# Shaping a minibinder for a CBS domain-containing protein

The target is a CBS domain-containing protein from Candidatus Thermoplasmatota.

Target sequence: MLVKEVMSKNPVTINFKQTVLDACKIYKENKVGCIIVTDEDRCIGLVTERDIIERTICEGRDPKTTQIFEIMSSDLKTVHALDNLEKAIEIMKQNNIKKLPVLKEESIIGIITVTDISEARPDLSKRFIDSWVKTRWSD

Starting binder sequence: HLSRARRYAFAYKLLNIFLEYEPEERLALVRDALKEFGLDVSQAEDIYRDFREPAKAFFAPNPILGWLFSQ

Predicted complex (target, then binder):
């Protein structure tokens, strides 16, 4: 399976010069696990709610004036849309990360997550859930 | 007493906790799920173990799910 076949399209993004407050508003409205930081269409980093808490609020910085690039995670791991799914899995495990931006010709086109990979083969999860429910509630 | 549909909804909620959240967050989220479904919140540690341990064994051959449940 290819990464593009499994990935989530339409990733939530923010421009690197926007503020932490802008990112907070996006999190308030979108219920996402991370926001992809862009410079034009290029993916240059990620920002998580934990980044905001630890690198802005806990540092006493003002969310209204702190720009995203100042606090984002920039040691970025990515995959290509045509990469094999196993490559994405290996990068996730080696780096202990659950989300990877997906690129095509250096442009961000999606995000692949451990949830996406799990849901690509839903039968395995369904079989476990069926068994667990029956064990838990054996009526 | 939970309906069959809500039993499955609860079980899938537990699965999502392991997929989407870090190990240190999971027990608190299990408590929240129990409260949401009107179940005994004091059972959270037992339900966490009783879900995680069988899941760990079942999903061990799966490269993603085996990794997530081993954490």
């Amino acid at each position: 399976m290819l990464v593009k076949e499994v990935m989530s399209k339409n990733p939530v993004t923010i421009n690197f010069k926007q503020t932490v407050l802008d990112a907070c508003k996006i999190y308030k409205e979108n219920k996402v696990g991370c926001i992809i930081v862009t410079d034009e269409d290029r993916c240059i980093g990620l920002v998580t709610e934990r980044d905001i808490i630890e690198r802005t609020i806990c540092e006493g910085r003002d969310p209204k004036t702190t720009q995203i690039f100042e606090i984002m995670s920039s040691d970025l791991k990515t995959v290509h849309a045509l990469d094999n799914l196993e490559k994405a899995i290996e990068i996730m495990k080696q780096n202990n990360i659950k989300k990877l931006p997906v690129l095509k010709e250096e442009s961000i086109i999606g995000i692949i997550t451990v949830t996406d990979i799990s849901e690509a083969r839903p039968d395995l999860s369904k079989r476990f859930i069926d068994s667990w429910v029956k064990t838990r509630w054996s009526d | 007493h939970l309906s069959r549909a809500r039993r499955y909804a609860f079980a899938y909620k537990l699965l999502n906790i392991f997929l989407e959240y870090e190990p240190e967050e999971r027990l608190a989220l299990v408590r929240d799920a129990l409260k949401e479904f009107g179940l005994d919140v004091s059972q959270a540690e037992d339900i966490y173990r009783d879900f995680r341990e069988p899941a760990k064994a079942f999903f061990a051959p799966n490269p993603i799910l085996g990794w997530l449940f081993s954490q």

Every structure and effect described here is a computational prediction, and none has been tested in the laboratory.

## Helix 1 and its neighbors

Q: What does F18W+E22D+F51Y do to the starting binder, our first template?

A: Predicted binding is much weaker. In the template, binder Phe18 and Glu22 only graze target Lys98, while Phe51 rests against target Phe128, Ile129 and Trp132. The variant has no reliable pose, so the cause is unclear.

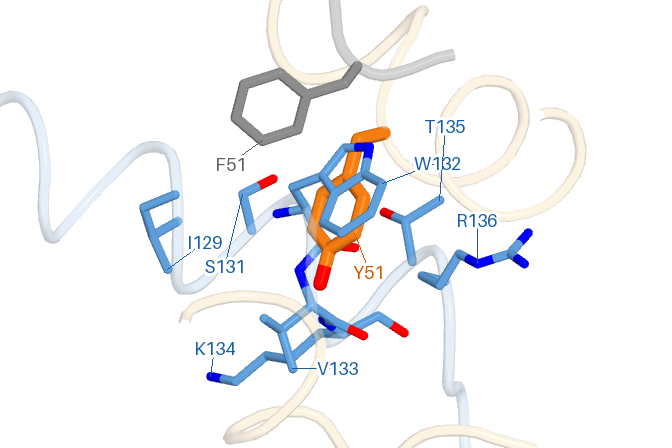
F51Y laid onto the template's pose near target Ile129, Trp132 and Val133, with the old side chain gray, the new one orange and target residues blue. Each close-up shows one of several predicted models, with close polar atoms joined by dashes; only those that persist from model to model count as bonds in the text.

Q: How does Y8E+E24D+D46E fare?

A: It is predicted to boost binding and becomes the template. Binder Tyr8 packed against target Ile129, Asp130 and Val133; Glu8 instead forms a salt bridge with target Lys126, despite Asp130's like charge nearby. Binder Asp24 and the unchanged Glu25 gain salt bridges to target Arg50, while position 46 still lacks a steady partner. Charge pairing plausibly explains the gain.

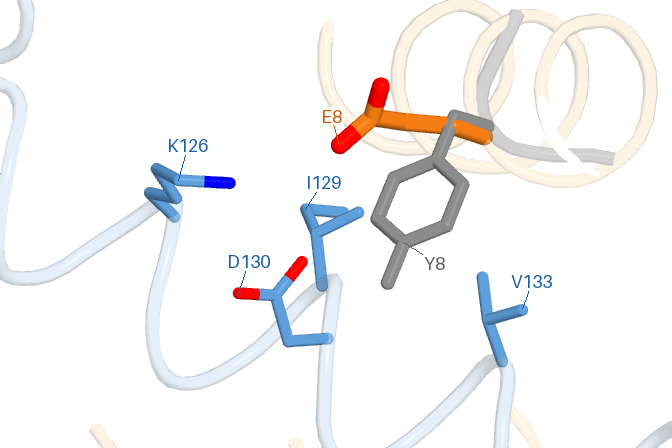
Y8E beside target Lys126, Ile129, Asp130 and Val133.

Q: What about R7Q+L19E+P63G?

A: Predicted binding drops sharply, and no dependable pose emerges. Gln7 cannot reproduce binder Arg7's salt bridge to target Asp139, and Glu19 puts charge where leucine lay against target Thr115 and Ser118. Gly63 removes the ring that touched target Ile89. Their separate effects are unknown.

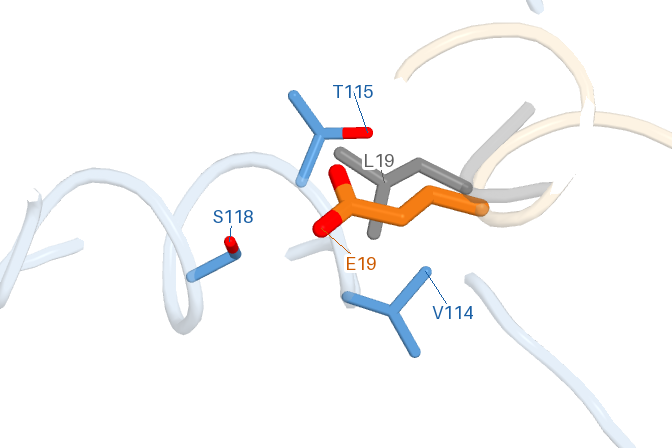
L19E laid onto the template's pose, with target Val114, Thr115 and Ser118.

## Helix 3 and the C-terminal segment

Q: What happens with E20D+F58T+P63I?

A: Binding is predicted to be far weaker, with no trustworthy pose. In the template, binder Glu20 hydrogen-bonds to target Thr115, Pro63 touches target Ile89, and Phe58 covers target Leu124, Arg127 and Phe128. Threonine may be too small for that surface, though the other substitutions could also contribute.

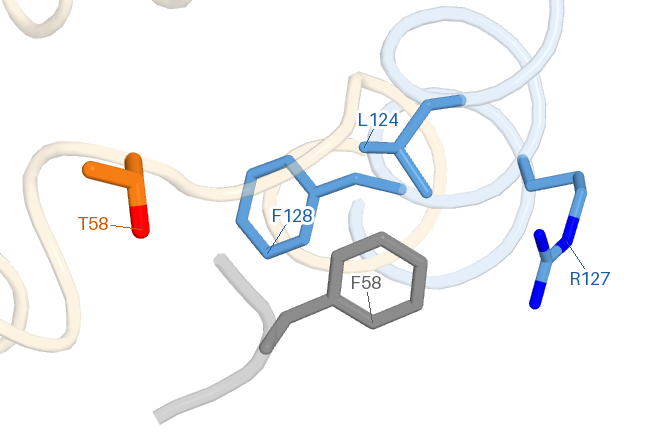
F58T laid onto the template's pose, with target Leu124, Arg127 and Phe128.

Q: And I64E+W67H?

A: This pair is predicted to diminish binding greatly. Binder Ile64 touched target Ile89, Val114 and Ile117, whereas Glu64 keeps only Ile89. His67 loses the tryptophan's contacts with target Lys93 and Asn96, perhaps because its smaller ring cannot span them.

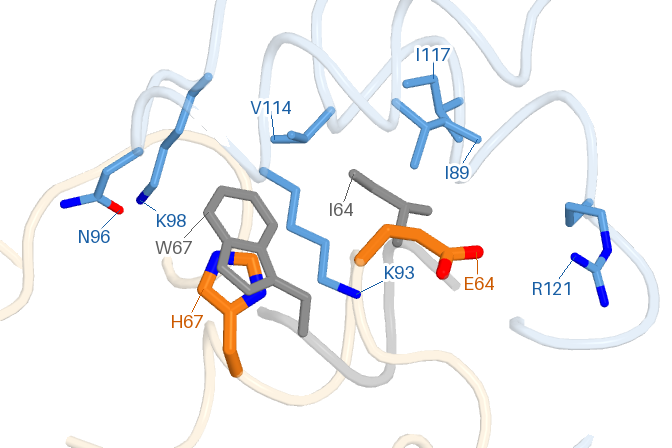
I64E+W67H amid target Ile89, Lys93, Asn96, Val114 and Ile117.

Q: What does F51Y+P54A do within helix 3?

A: Predicted binding is stronger, making this the new template. Binder Tyr51 keeps target Phe128 and Trp132 but leaves Ile129, and Ala54 touches Phe128 as proline did. Binder Leu19 gains a backbone hydrogen bond to target Lys98, while Glu8 loses its salt bridge. Replacing proline may steady the helix. Tyr51 is evidently tolerated here, so the first design's setback may lie with its other substitutions.

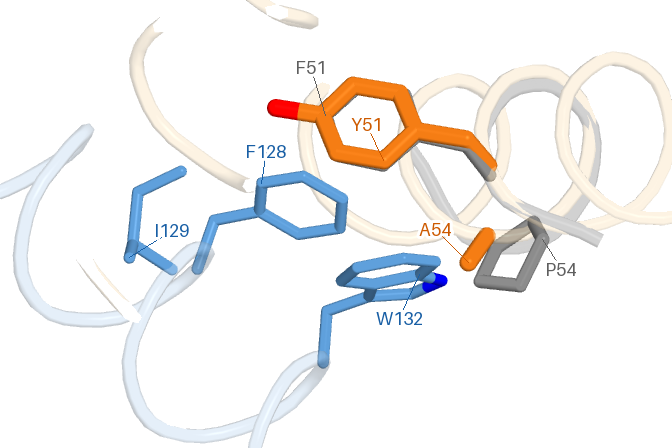
F51Y+P54A against target Phe128, Ile129 and Trp132.

Q: How does A55T+F59A compare?

A: It is predicted to diminish binding substantially. Binder Thr55 still meets target Phe128, but Ala59 cannot reach target Leu124 and Phe128 as phenylalanine did. Binder Phe58 also loses Leu124. Thinner cover over this hydrophobic patch is a likely cause.

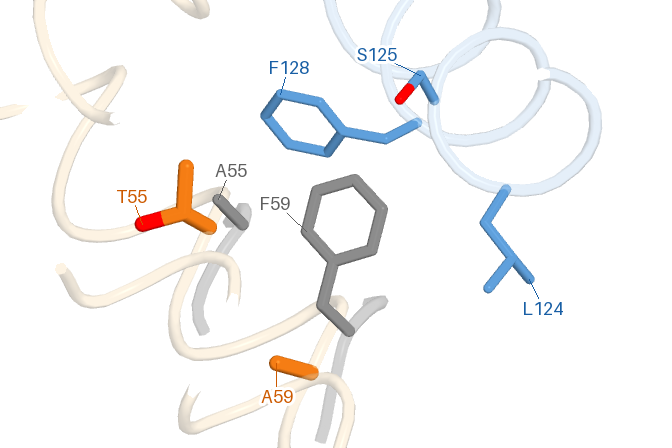
A55T+F59A near target Leu124, Ser125 and Phe128.

## Along helices 1 and 3

Q: What is the effect of L19I+A54H?

A: Predicted binding is weaker. Binder Ile19 retains target Val114 and Thr115 but loses Ser118, and Phe18's backbone hydrogen bond to target Lys98 disappears. Binder His54 keeps target Phe128, adding packing on Trp132 and a hydrogen bond to Ser131. New contacts alone do not ensure a better design.

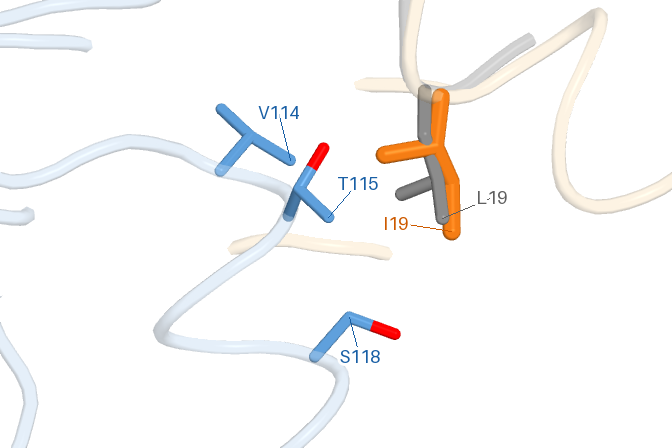
L19I beside target Val114, Thr115 and Ser118.

Q: Where does R7I+E20K+L65V lead?

A: To much weaker predicted binding. Binder Ile7 still lies against target Val133 and Trp137 but cannot pair with Asp139. Lys20 gives up the hydrogen bond to target Thr115, and Val65 loses leucine's faint contact with target Ser118. Binder Phe10 and Leu14 also leave target Trp132, suggesting that helix 1 sits less snugly.

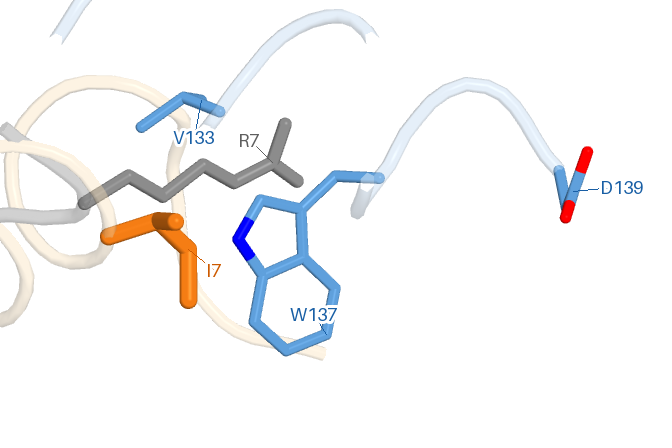
R7I with target Val133, Trp137 and Asp139.

Q: What about E20K+E46Q?

A: This design is predicted to diminish binding. Binder Lys20 again loses the bond to target Thr115, which glutamate could accept. Neutral Gln46 forfeits the salt bridge that Glu46 makes with target Arg136 in this template. Either loss may matter, as may the vanished backbone bonds from binder Phe18 and Leu19 to target Lys98.

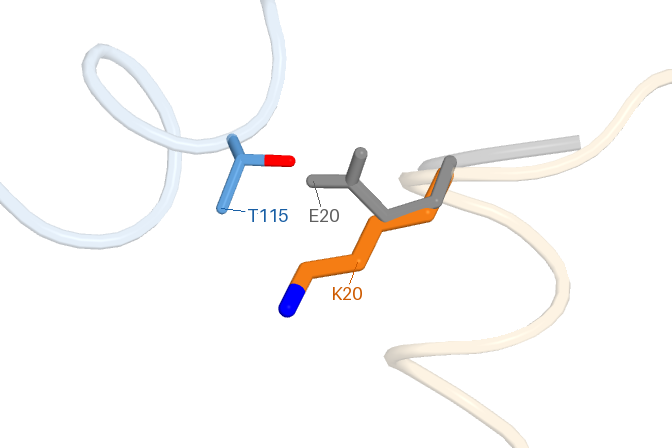
E20K next to target Thr115.

Q: How does E20N+F58M perform?

A: Predicted binding falls steeply. Binder Asn20 preserves the hydrogen bond to target Thr115, yet Phe18 and Leu19 again lose their backbone bonds to target Lys98. Met58 keeps target Leu124 and Phe128 but loses Arg127; a flat ring may suit this surface better than a flexible chain.

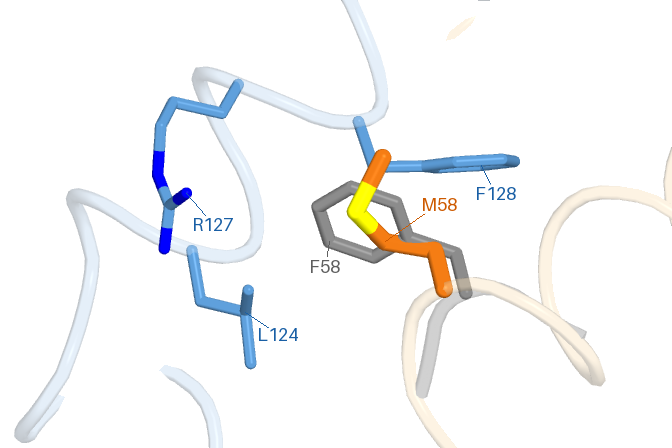
F58M against target Leu124, Arg127 and Phe128.

Q: And F18Y+D50Q+F58Y?

A: Predicted binding is essentially unchanged, and the template stays. Binder Tyr18 retains the backbone bond to target Lys98, and Gln50 keeps the hydrogen bond to target Trp132 while adding packing. Tyr58 holds target Arg127 and Phe128 but loses Leu124, consistent with an aromatic ring being sufficient here.

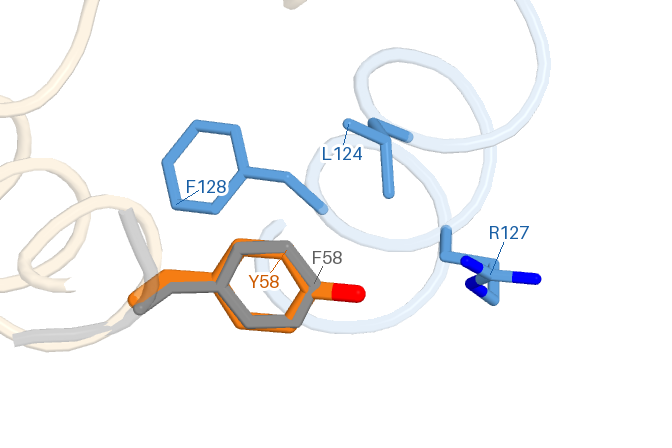
F58Y with target Leu124, Arg127 and Phe128.

## The loop before helix 4 and the flanking helices

Q: What does P63G+I64E do to this loop?

A: It is predicted to boost binding and takes over as the template. Binder Pro63 touched target Ile89 and bonded through its backbone to Lys93; Gly63 bonds to target Arg121 instead. Glu64 gives up isoleucine's hydrophobic packing and merely brushes Ile89, while binder Trp67 gains target Val114 and Leu68 gains target Lys98.

Glycine's flexibility may let helix 4 settle differently. Both substitutions appeared in earlier designs with weaker predicted binding, so context seems to matter.

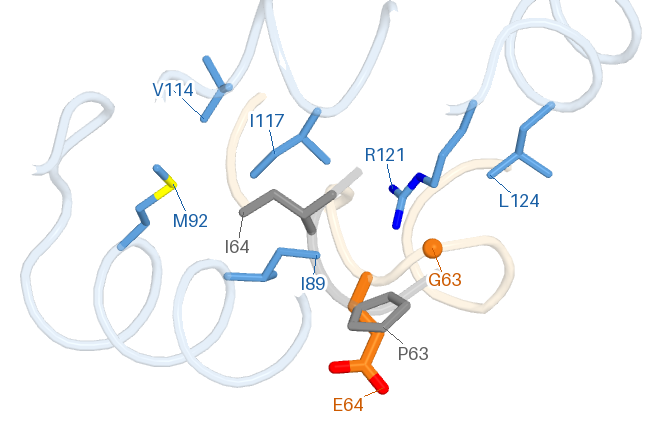
P63G+I64E near target Ile89, Val114, Ile117 and Arg121.

Q: What comes of E8P+L65Q?

A: Predicted binding is far weaker. Binder Glu8 packed against target Ile129, which Pro8 scarcely touches, and proline may distort helix 1. Gln65 trades leucine's packing on target Ile89 for a hydrogen bond to the backbone of target Val114. The contacts just gained by binder Gly63 and Trp67 disappear, and new salt bridges elsewhere apparently fail to compensate.

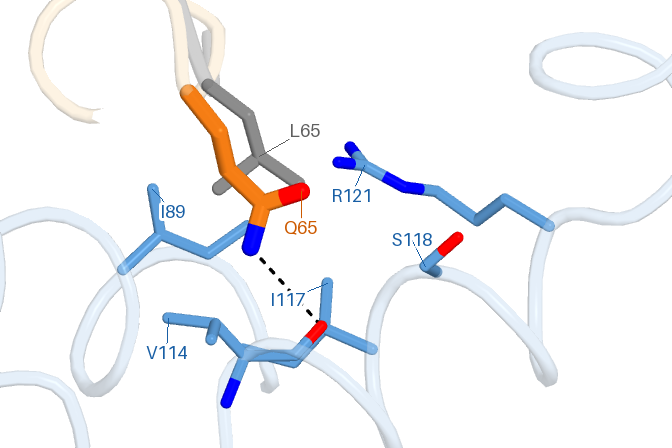
L65Q among target Ile89, Val114, Ile117 and Arg121.

Q: How does L14Y+A55L+W67R turn out?

A: It is predicted to diminish binding severely, leaving no credible pose. Larger side chains at binder positions 14 and 55 might crowd target Trp132 and Phe128, respectively. Arg67 replaces a ring resting on target Met92, Lys93, Asn96 and Val114 with positive charge near that lysine. None can be singled out.

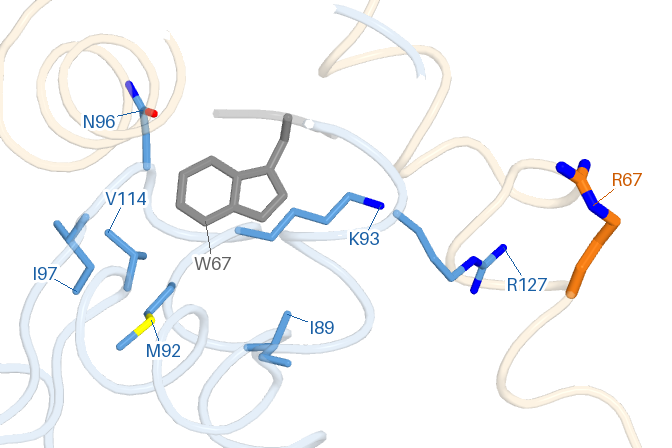
W67R laid onto the template's pose, with target Met92, Lys93, Asn96 and Val114.

Q: What does R7M+F18K do?

A: Binding is predicted to be much weaker. Binder Met7 keeps target Trp137 but loses Val133 and the Asp139 salt bridge. Lys18 loses the backbone bond to target Lys98, as does binder Tyr21, possibly because the added positive charge is unwelcome there.

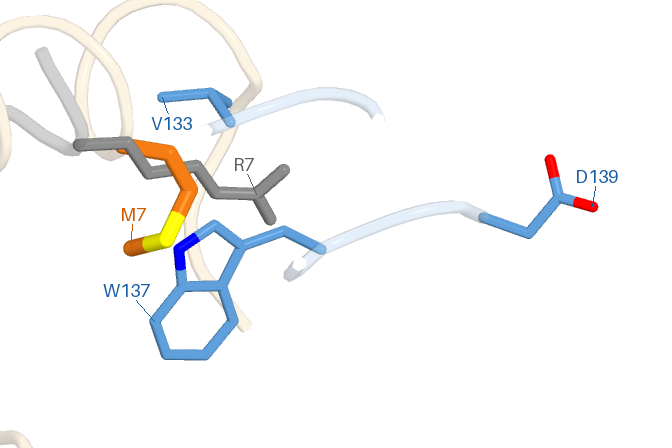
R7M beside target Val133, Trp137 and Asp139.

## What this target wants

The best design carries Y8E+E24D+D46E+F51Y+P54A+P63G+I64E. It has a confidently modelled interface and much stronger predicted binding than the starting binder.

Best binder sequence: HLSRARREAFAYKLLNIFLEYEPDERLALVRDALKEFGLDVSQAEEIYRDYREAAKAFFAPNGELGWLFSQ

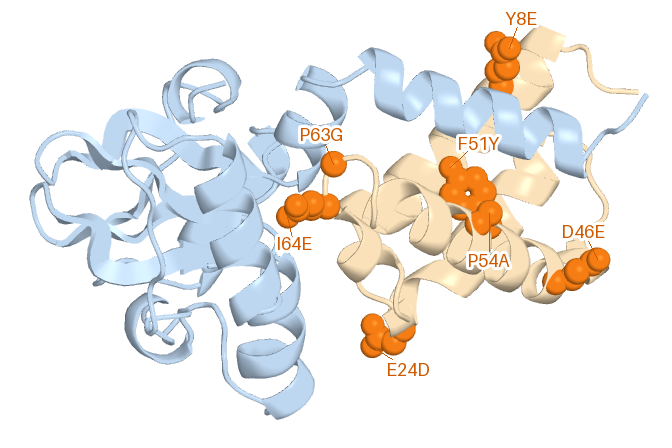
The final complex, with the target pale blue, the binder pale orange and side chains that differ from the start as orange spheres.

The predictions favor hydrophobic cover over target Leu124, Phe128, Ile129 and Trp132. Binder Phe10, Ala11, Leu14 and Ile47 contribute, alongside aromatic rings at 51, 58 and 59 and small residues at 54 and 55. On helix 4, they favor Leu65 against target Ile89 and Trp67 against target Met92 and Val114, preceded by the Gly63–Glu64 loop.

Around this core, they favor binder Arg7 for target Asp139, acidic residues at 24 and 25 for target Arg50, and Glu46 for target Arg136. They also favor binder Glu20 bonding to target Thr115, with an aromatic residue at 18 and Leu19 presenting their backbones to target Lys98.

Because substitutions always came in groups, these preferences are inferences. The predictions argue against removing Arg7's charge, placing lysine at 18 or 20, putting proline in helix 1, or giving up the rings at 58, 59 and 67.